Tuning a minibinder against a bacterial FAD:protein FMN transferase

The target was a bacterial FAD:protein FMN transferase, an enzyme that attaches FMN from FAD to other proteins. The site was a broad surface of strands and loops with a few helical residues, and the binder was a 63-residue miniprotein with three strands and a helix.

Target sequence: MPATSASIRRARALLGTFVEIDVTDAHGCDAEGAVEAAFSAVADVHRLMSFHDADSDVSRLNLEASGCAVKVHPWTFAVLKTALDMAHRSDGAFDIGVAGAPPQAGTSTLAAIELLADDHVRFGHPTVKIDLGGIAKGFAVDRALEALRMRGVRSAMVNAGGDLAAFGPDVRVVHIRDPQFPDRLLCQIEVSNEALASSARRFDPFRSADTTDTAVLEPATRRPAHGVYGATVRAPTCMVADALTKVVMIAGERAAAPLAHFKASAMLIATNGDIQTTSNWQGVLQHAA

Starting binder: MSGYFIFFNSSPEGRKLKEELEKKLPKFLERAKKLLKEAAEEKPVLEIEIPKDEPFFVDYFNF

The two are predicted to dock like this:
């Protein structure tokens, strides 16, 4: 009898959200052990990159990196490298340095972040502080999927509160909630060998539709001409998709160049409820993997 | 293998599917809320098994 075709679908509270792992083809591997390794990878990303955990790499950098080079975990280093590239390519729409201040008015906090050999990082000024909250959840999804793949799983999806990625021959249908009306669905998307991340303004997944607050929860806050209320990004990795949702939310349609660079596409939900997709958003058949 | 992307409100078939799926959303949210509450109460690591046929819902959890 096969222990070999095990199917597992489980969830835990991690990253401050509901993390779900779906394994549909364990292919003779230890599915229980693989799922445990995947959840452990998520927990490790949180430990390494939490802005609030005093022992995290992020906290160590914020405390110490202006005085000396600090060695970080290779995962932290990889995330920083992508985050700085994303910031550059988005003309600062993605910005991990908002927790700090620039060294001088009119300069970039990010220009003072130095990536050095052997996973060492240095800050060129004591006012520099970083927060990886805009990218780390997607990275955790990617690490969990890699943990499953390395243990021989052939088909799986990891979903961390709407940031998700999948690999293998199966197609998974995901259902996008309406960011303005949390008890309603907007669309469904077939996901296969790709990642998807979503972001919305002031979304509370548990908030009742009976609230008198409008879908525009901060009417006193000035909004750019874009008027983007929610975004869903498809990309090859969840780290990239996660970061790009912030770019899309800030830059709206001006995010086209960063999206193209990272081989990503987006669906944008305007404050008036209109839905737009980038020209490369897929509406065509895909071959099964 | 057909149909990569469907706006639910774009057709009568889509609207019918939307209604069926929305009936399942409250149960999903209640389960998620319970798990998050128990984690905040410092209970041992809890995991729950999710039925295979439950729809995959995408939330907008941002920090």
């Amino acid at each position: 009898m096969p222990a070999t075709s095990a199917s597992i679908r489980r969830a835990r509270a991690l990253l401050g959200t509901f993390v779900e792992i779906d394994v549909t083809d364990a292919h003779g591997c230890d599915a229980e052990g693989a799922v445990e390794a995947a959840f452990s990878a998520v927990a490790d990303v949180h430990r390494l990159m939490s802005f609030h955990d005093a022992d995290s790499d992020v906290s160590r950098l914020n405390l110490e990196a202006s005085g000396c080079a600090v060695k970080v975990h290779p995962w932290t280093f990889a995330v920083l490298k992508t985050a700085l590239d994303m910031a550059h390519r988005s003309d600062g729409a993605f910005d991990i340095g908002v927790a700090g201040a620039p060294p001088q008015a009119g300069t970039s906090t990010l220009a003072a972040i130095e990536l050095l050999a052997d996973d060492h990082v240095r800050f060129g000024h004591p006012t520099v502080k970083i927060d990886l909250g805009g990218i780390a959840k997607g990275f955790a999804v990617d690490r969990a999927l890699e943990a499953l793949r390395m243990r021989g799983v052939r088909s799986a999806m990891v979903n961390a509160g709407g940031d998700l990625a999948a690999f293998g021959p199966d197609v998974r249908v995901v259902h996008i909630r309406d960011p303005q009306f949390p008890d309603r669905l907007l669309c469904q998307i077939e996901v296969s060998n790709e990642a998807l991340a979503s972001s919305a303004r002031r979304f509370d997944p548990f908030r009742s539709a009976d609230t008198t607050d409008t879908a525009v929860l901060e009417p006193a806050t000035r909004r750019p001409a874009h008027g983007v209320y929610g975004a869903t990004v498809r990309a090859p990795t969840c780290m990239v998709a996660d970061a790009l949702t912030k770019v899309v939310m800030i830059a709206g349609e001006r995010a086209a160049a960063p999206l193209a660079h990272f081989k990503a596409s987006a669906m944008l939900i305007a404050t008036n409820g209109d839905i737009q997709t980038t020209s490369n958003w897929q509406g065509v058949l895909q071959h099964a993997a | 293998m057909s149909g990569y992307f469907i706006f639910f409100n774009s057709s009568p078939e889509g609207r019918k599917l939307k209604e069926e799926l929305e009936k399942k959303l409250p149960k999903f949210l209640e389960r998620a809320k319970k798990l998050l509450k128990e984690a905040a109460e410092e209970k041992p690591v809890l995991e729950i098994e999710i039925p295979k046929d439950e729809p995959f819902f995408v939330d907008y959890f941002n920090f």

No affinities were measured here: every structure and binding outcome is a prediction. Each step made one change to the parent, meaning the best design so far, and was compared with it.

The first step was E22A, in the binder's helix. The glutamate lay against target R184 and L185 and hydrogen-bonded to the L185 backbone. Computed binding went down sharply, and the variant could not be placed reliably on the target. Alanine cannot make that side-chain hydrogen bond, which may have helped to position the helix.

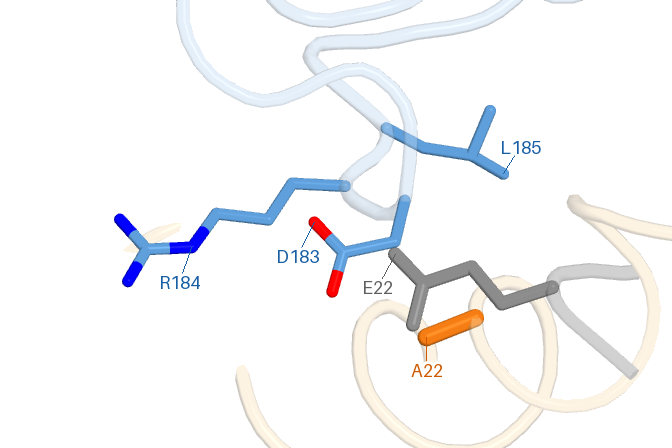
E22A near target D183, R184 and L185, with the old side chain gray, the new one orange and target residues blue. Each close-up shows one of several predicted models, with close polar atoms joined by dashes; only those that persist from model to model count as bonds in the text.

Step 2, L29V, shortened a helix leucine that touched target R177 and F206. Computed binding stayed about level, so the parent was kept. Valine reached only F206, suggesting that the contact with R177 was dispensable.

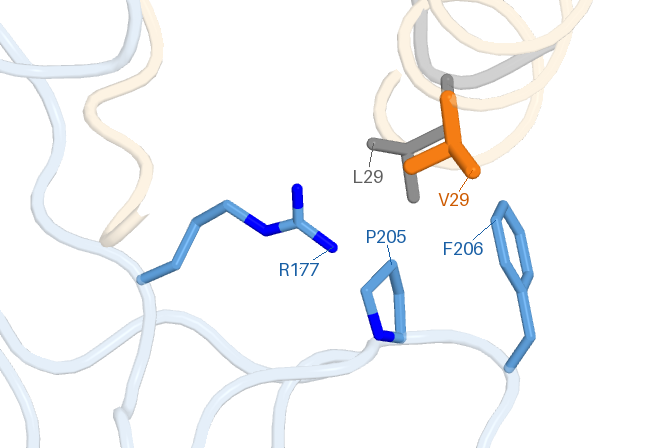
L29V with target R177, P205 and F206.

Further along the helix, binder L35 rested on target A11, R12, A13 and F18, and step 3 made it L35K. This was computed to be strongly unfavorable, with no trustworthy bound arrangement. Lysine probably suited the patch poorly, since it brought a positive charge to a largely nonpolar surface beside an arginine.

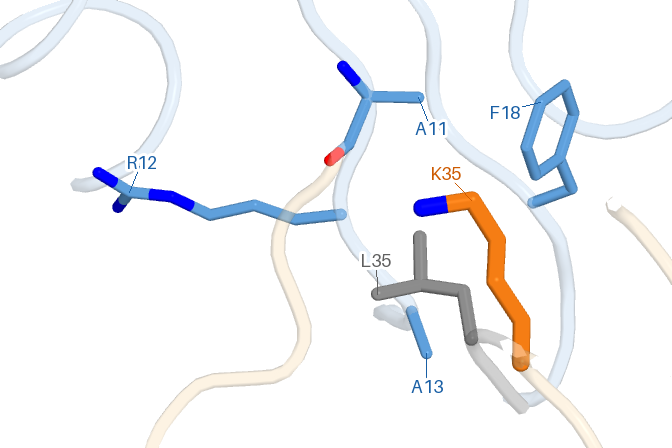
L35K with target A11, R12, A13 and F18.

Step 4 was F57A, in the binder's third strand. The ring lay on target H175 and L185, while its backbone hydrogen-bonded to N159. Computed binding fell a long way. Alanine touched only R177, and the neighboring binder residues P55, F56 and V58 lost contacts too. The ring likely both covered target surface and kept this stretch seated.

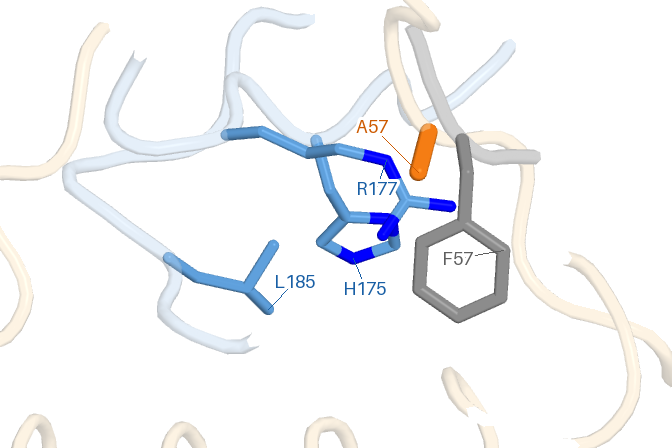
F57A with target H175, R177 and L185.

In step 5, L25M replaced a helix leucine that leaned on target R177 and D183. There was little change in computed binding, and the parent stayed. Methionine kept both partners and added L185, so it seemed to be simply another nonpolar side chain of suitable size.

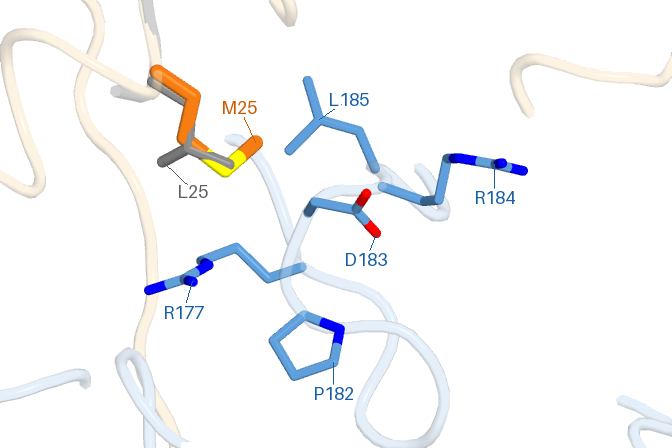
L25M with target R177 and P182 through L185.

Step 6 tried F8L, in the loop after the binder's first strand. F8 spread across target L185, L186, C187 and Q188 and shared a backbone hydrogen bond with L186. Computed binding went down. Leucine preserved the hydrogen bond but no longer touched Q188, and it may have covered this surface less well than a flat ring.

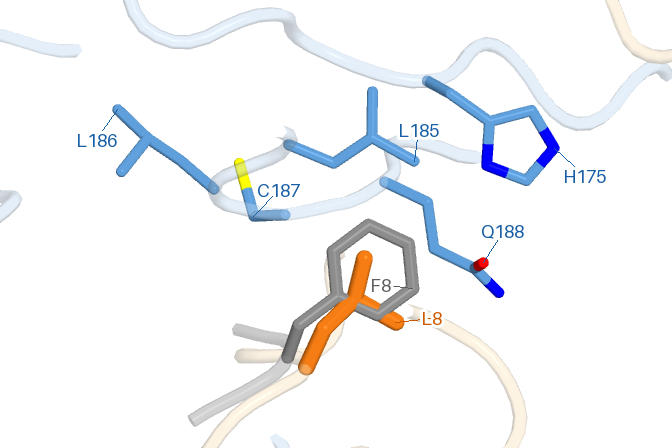
F8L with target H175 and L185 through Q188.

Next door, in the first strand itself, step 7 made F7I. The phenylalanine contacted target C187, M267 and I275. Computed binding went up, and this variant became the parent. Isoleucine kept I275 and exchanged the other partners for L285. Beta-branched side chains favor strands, and this compact one may also have fitted better among the target's aliphatic residues.

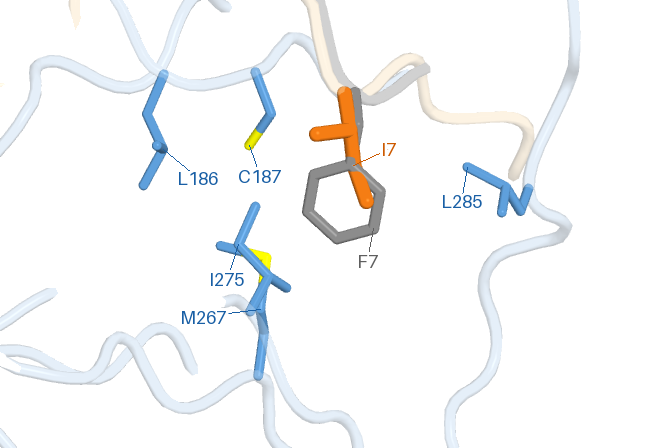
F7I with target L186, C187, M267, I275 and L285.

Step 8 was I50F, in the binder's second strand, where isoleucine paired with the backbone of target R9 and touched R9, R10, A11 and F18. The change was computed to be roughly neutral and was not kept. Phenylalanine retained everything except R10, while binder P51 and K52 lost backbone hydrogen bonds to R9. There appeared to be room for a ring but no reward for it.

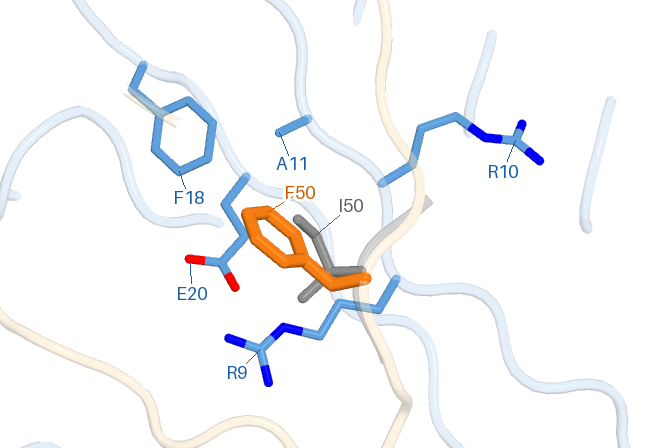
I50F with target R9, R10, A11, F18 and E20.

Binder F56, in the third strand, contacted target R9, E20, D22, M157, R172 and V174, and its backbone bonded to H175. Step 9 changed it with F56L. Computed binding hardly moved, leaving the parent in place. Leucine held on to M157, V174 and the backbone bonds, which suggests that these mattered more than the ring's contacts with charged residues.

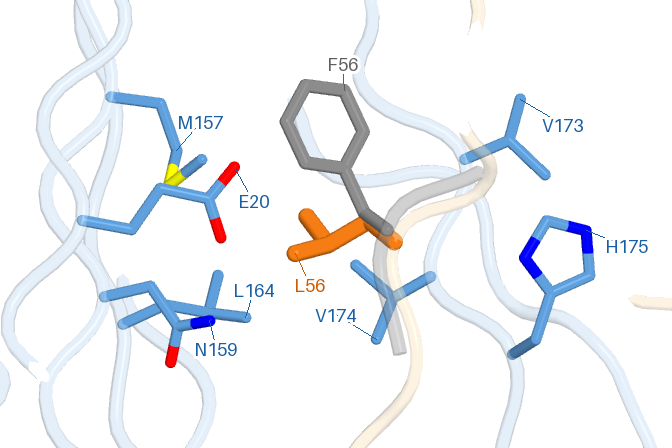
F56L with target E20, M157, N159, L164 and V173 through H175.

Step 10 returned to the helix with E22M, replacing the glutamate that touched target R184 and L185 and bonded to the L185 backbone. Computed binding dropped steeply, and no convincing complex emerged. Methionine has about the reach of glutamate, so together with E22A this pointed to a need for the carboxylate, perhaps for its hydrogen bond or its charge near R184.

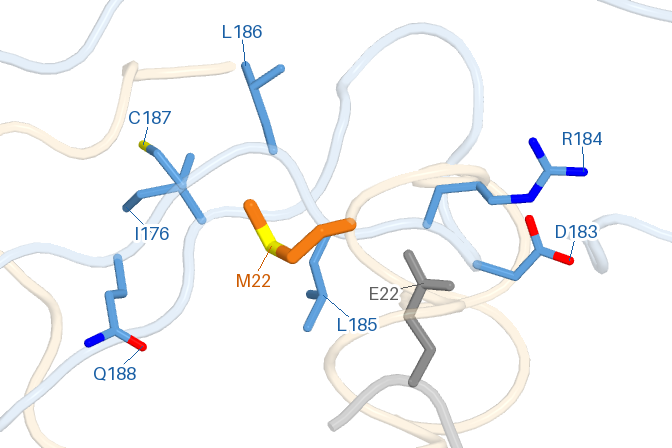
E22M, with the variant laid onto the earlier design's pose, beside target I176 and D183 through Q188.

In step 11, K33F altered a helix lysine whose only partner was target F206. The change was computed to be highly unfavorable. The new ring still touched F206, but binder I6 lost target Q188, F8 lost its backbone bond to L186, and L36 lost A13. The local contact does not explain the result, though those losses hint that the binder shifted.

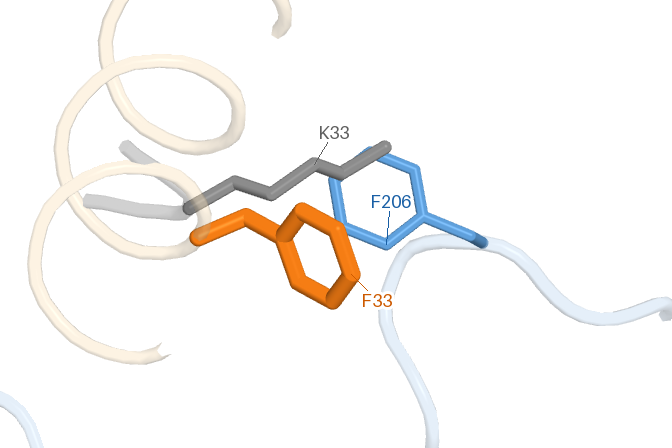
K33F with target F206.

Step 12 tested F8L on the parent carrying F7I, in which F8 still covered target L185 through Q188 and paired with L186. Again computed binding went down. The backbone bond survived, and this time leucine kept Q188 but missed L185. In both backgrounds it covered less than phenylalanine, so the likely shortfall was overall coverage more than any particular partner.

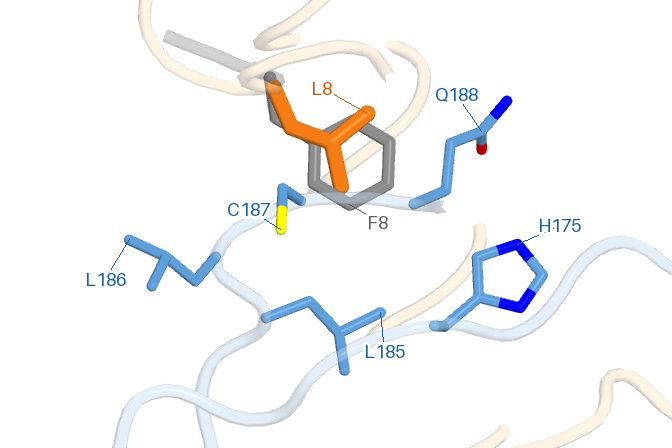
F8L in the F7I background, with target H175 and L185 through Q188.

Step 13 was F61Y, in the binder's C-terminal loop, where the ring lay against target G16, T17 and K137. It was computed to be favorable and joined F7I in the new parent. Tyrosine sat differently, touching G133, S199 and K246, with its backbone hydrogen-bonded to S198 and A200. Binder D59 and N62 also gained contacts with target F203. The hydroxyl had no identified hydrogen bond, so the benefit probably came from the reseated loop, with a more polar ring in fairly polar surroundings.

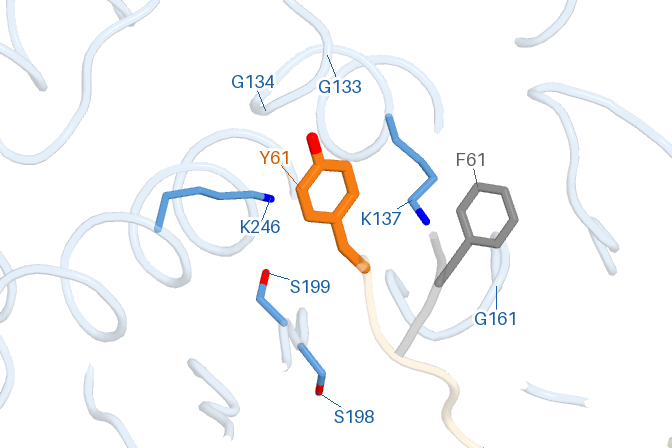
F61Y with target G133, G134, K137, G161, S198, S199 and K246.

Step 14, S10M, changed a binder loop serine that hydrogen-bonded to the backbone of target Q286 and touched H287. Computed binding declined. Methionine contacted L285 instead, and that nonpolar contact apparently did not make up for the lost hydroxyl bond.

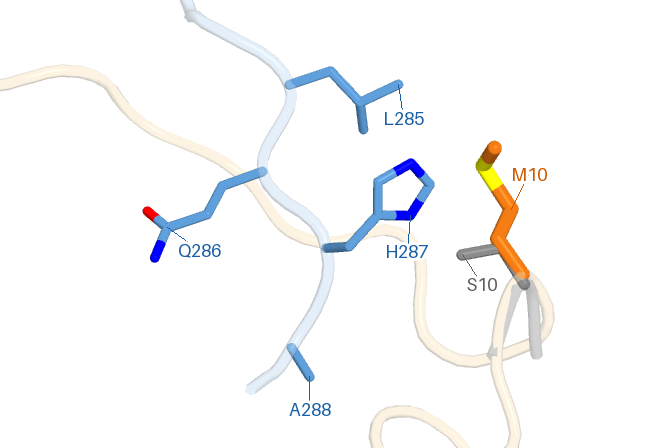
S10M with target L285 through A288.

Near the binder's C-terminus, N62 touched target F203 and hydrogen-bonded to its backbone. Step 15 made N62M, which left computed binding essentially unchanged and was not adopted. Methionine lay against K246, and at the other end of the binder F5 lost target C187, M267 and T277 while gaining G283. The asparagine's hydrogen bond seemed replaceable, although these wider shifts cloud the comparison.

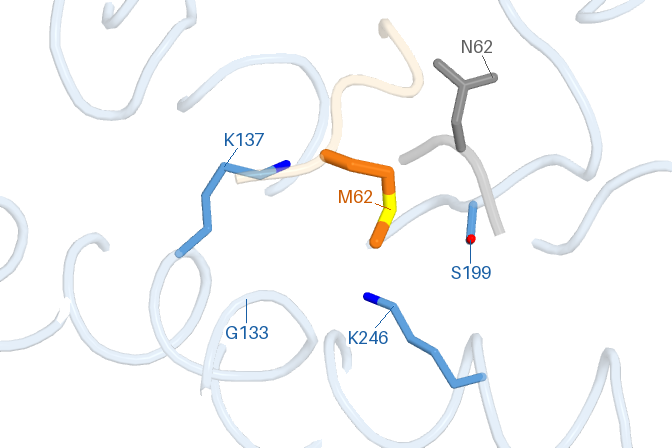
N62M, with the old binder laid onto the new pose, beside target G133, K137, S199 and K246.

Step 16 was E47D, just before the binder's second strand. The glutamate formed salt bridges with target R10 and R12 and lay near the like-charged E36. Computed binding was much the same, so the parent remained. Aspartate still touched R10 but kept only the R12 salt bridge, suggesting that a shorter acid was enough here.

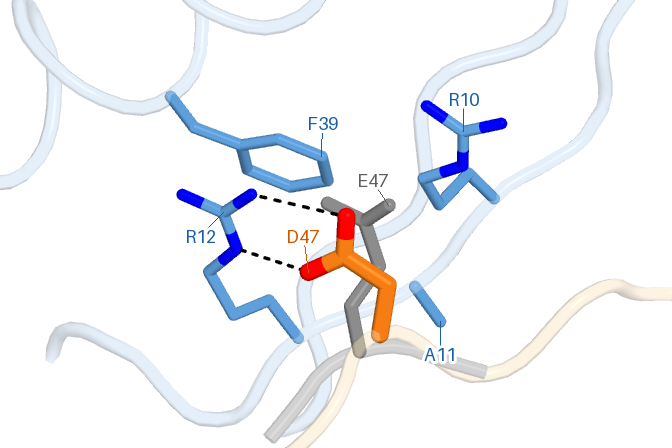
E47D with target R10, A11, R12 and F39.

Step 17 tried F8W, enlarging the ring that spanned target L185 through Q188 while its backbone paired with L186. Computed binding went down by a wide margin. Tryptophan touched the same residues plus A288, but the backbone bond was gone, and binder I7 lost target I275. The larger ring probably pushed the backbone out of place. With leucine apparently too small, phenylalanine looked like the best fit of those tried.

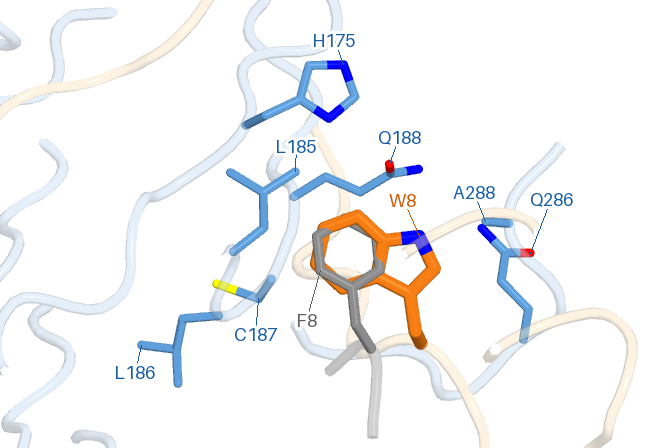
F8W with target H175, L185 through Q188, Q286 and A288.

The best design overall carried F7I and F61Y. Its computed binding was far above that of the starting binder, and its interface was predicted with confidence.

Final binder: MSGYFIIFNSSPEGRKLKEELEKKLPKFLERAKKLLKEAAEEKPVLEIEIPKDEPFFVDYYNF

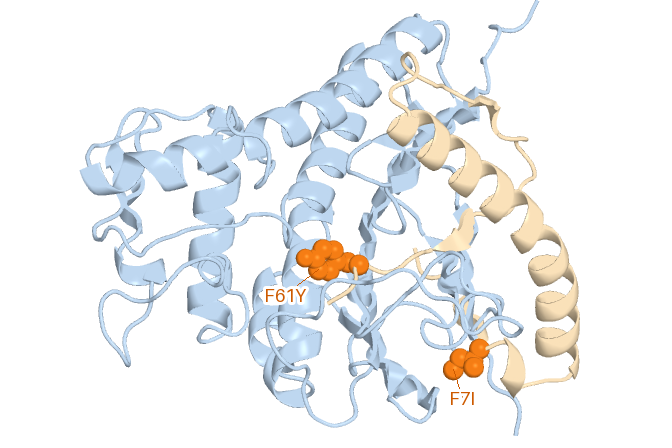
The final complex, with the target pale blue, the binder pale orange and the side chains that differ from the start as orange spheres.

Taken together, the predictions favor a binder that pairs its backbone with the target around R9 to A11, H175 and L186 to E190, and supports that pairing with well-sized side chains. On the binder, they favor phenylalanine at 8 over target L185 to Q188, a ring at 57 against H175 and L185, and a nonpolar residue such as leucine at 35 beside A11, A13 and F18. Isoleucine was preferred at 7, near target I275 and L285, and tyrosine at 61, near S199 and K246. The polar residues to keep are binder E22 and S10, both bonded to target backbone, along with K33, for less clear reasons.

Binder positions 25, 29, 47, 50, 56 and 62 each tolerated the substitution tried, without predicted gain. The predictions argue against shrinking or enlarging F8, cutting back F57, putting a positive charge at 35 or phenylalanine at 33, and replacing the hydrogen-bonding side chains at 10 and 22 with nonpolar ones.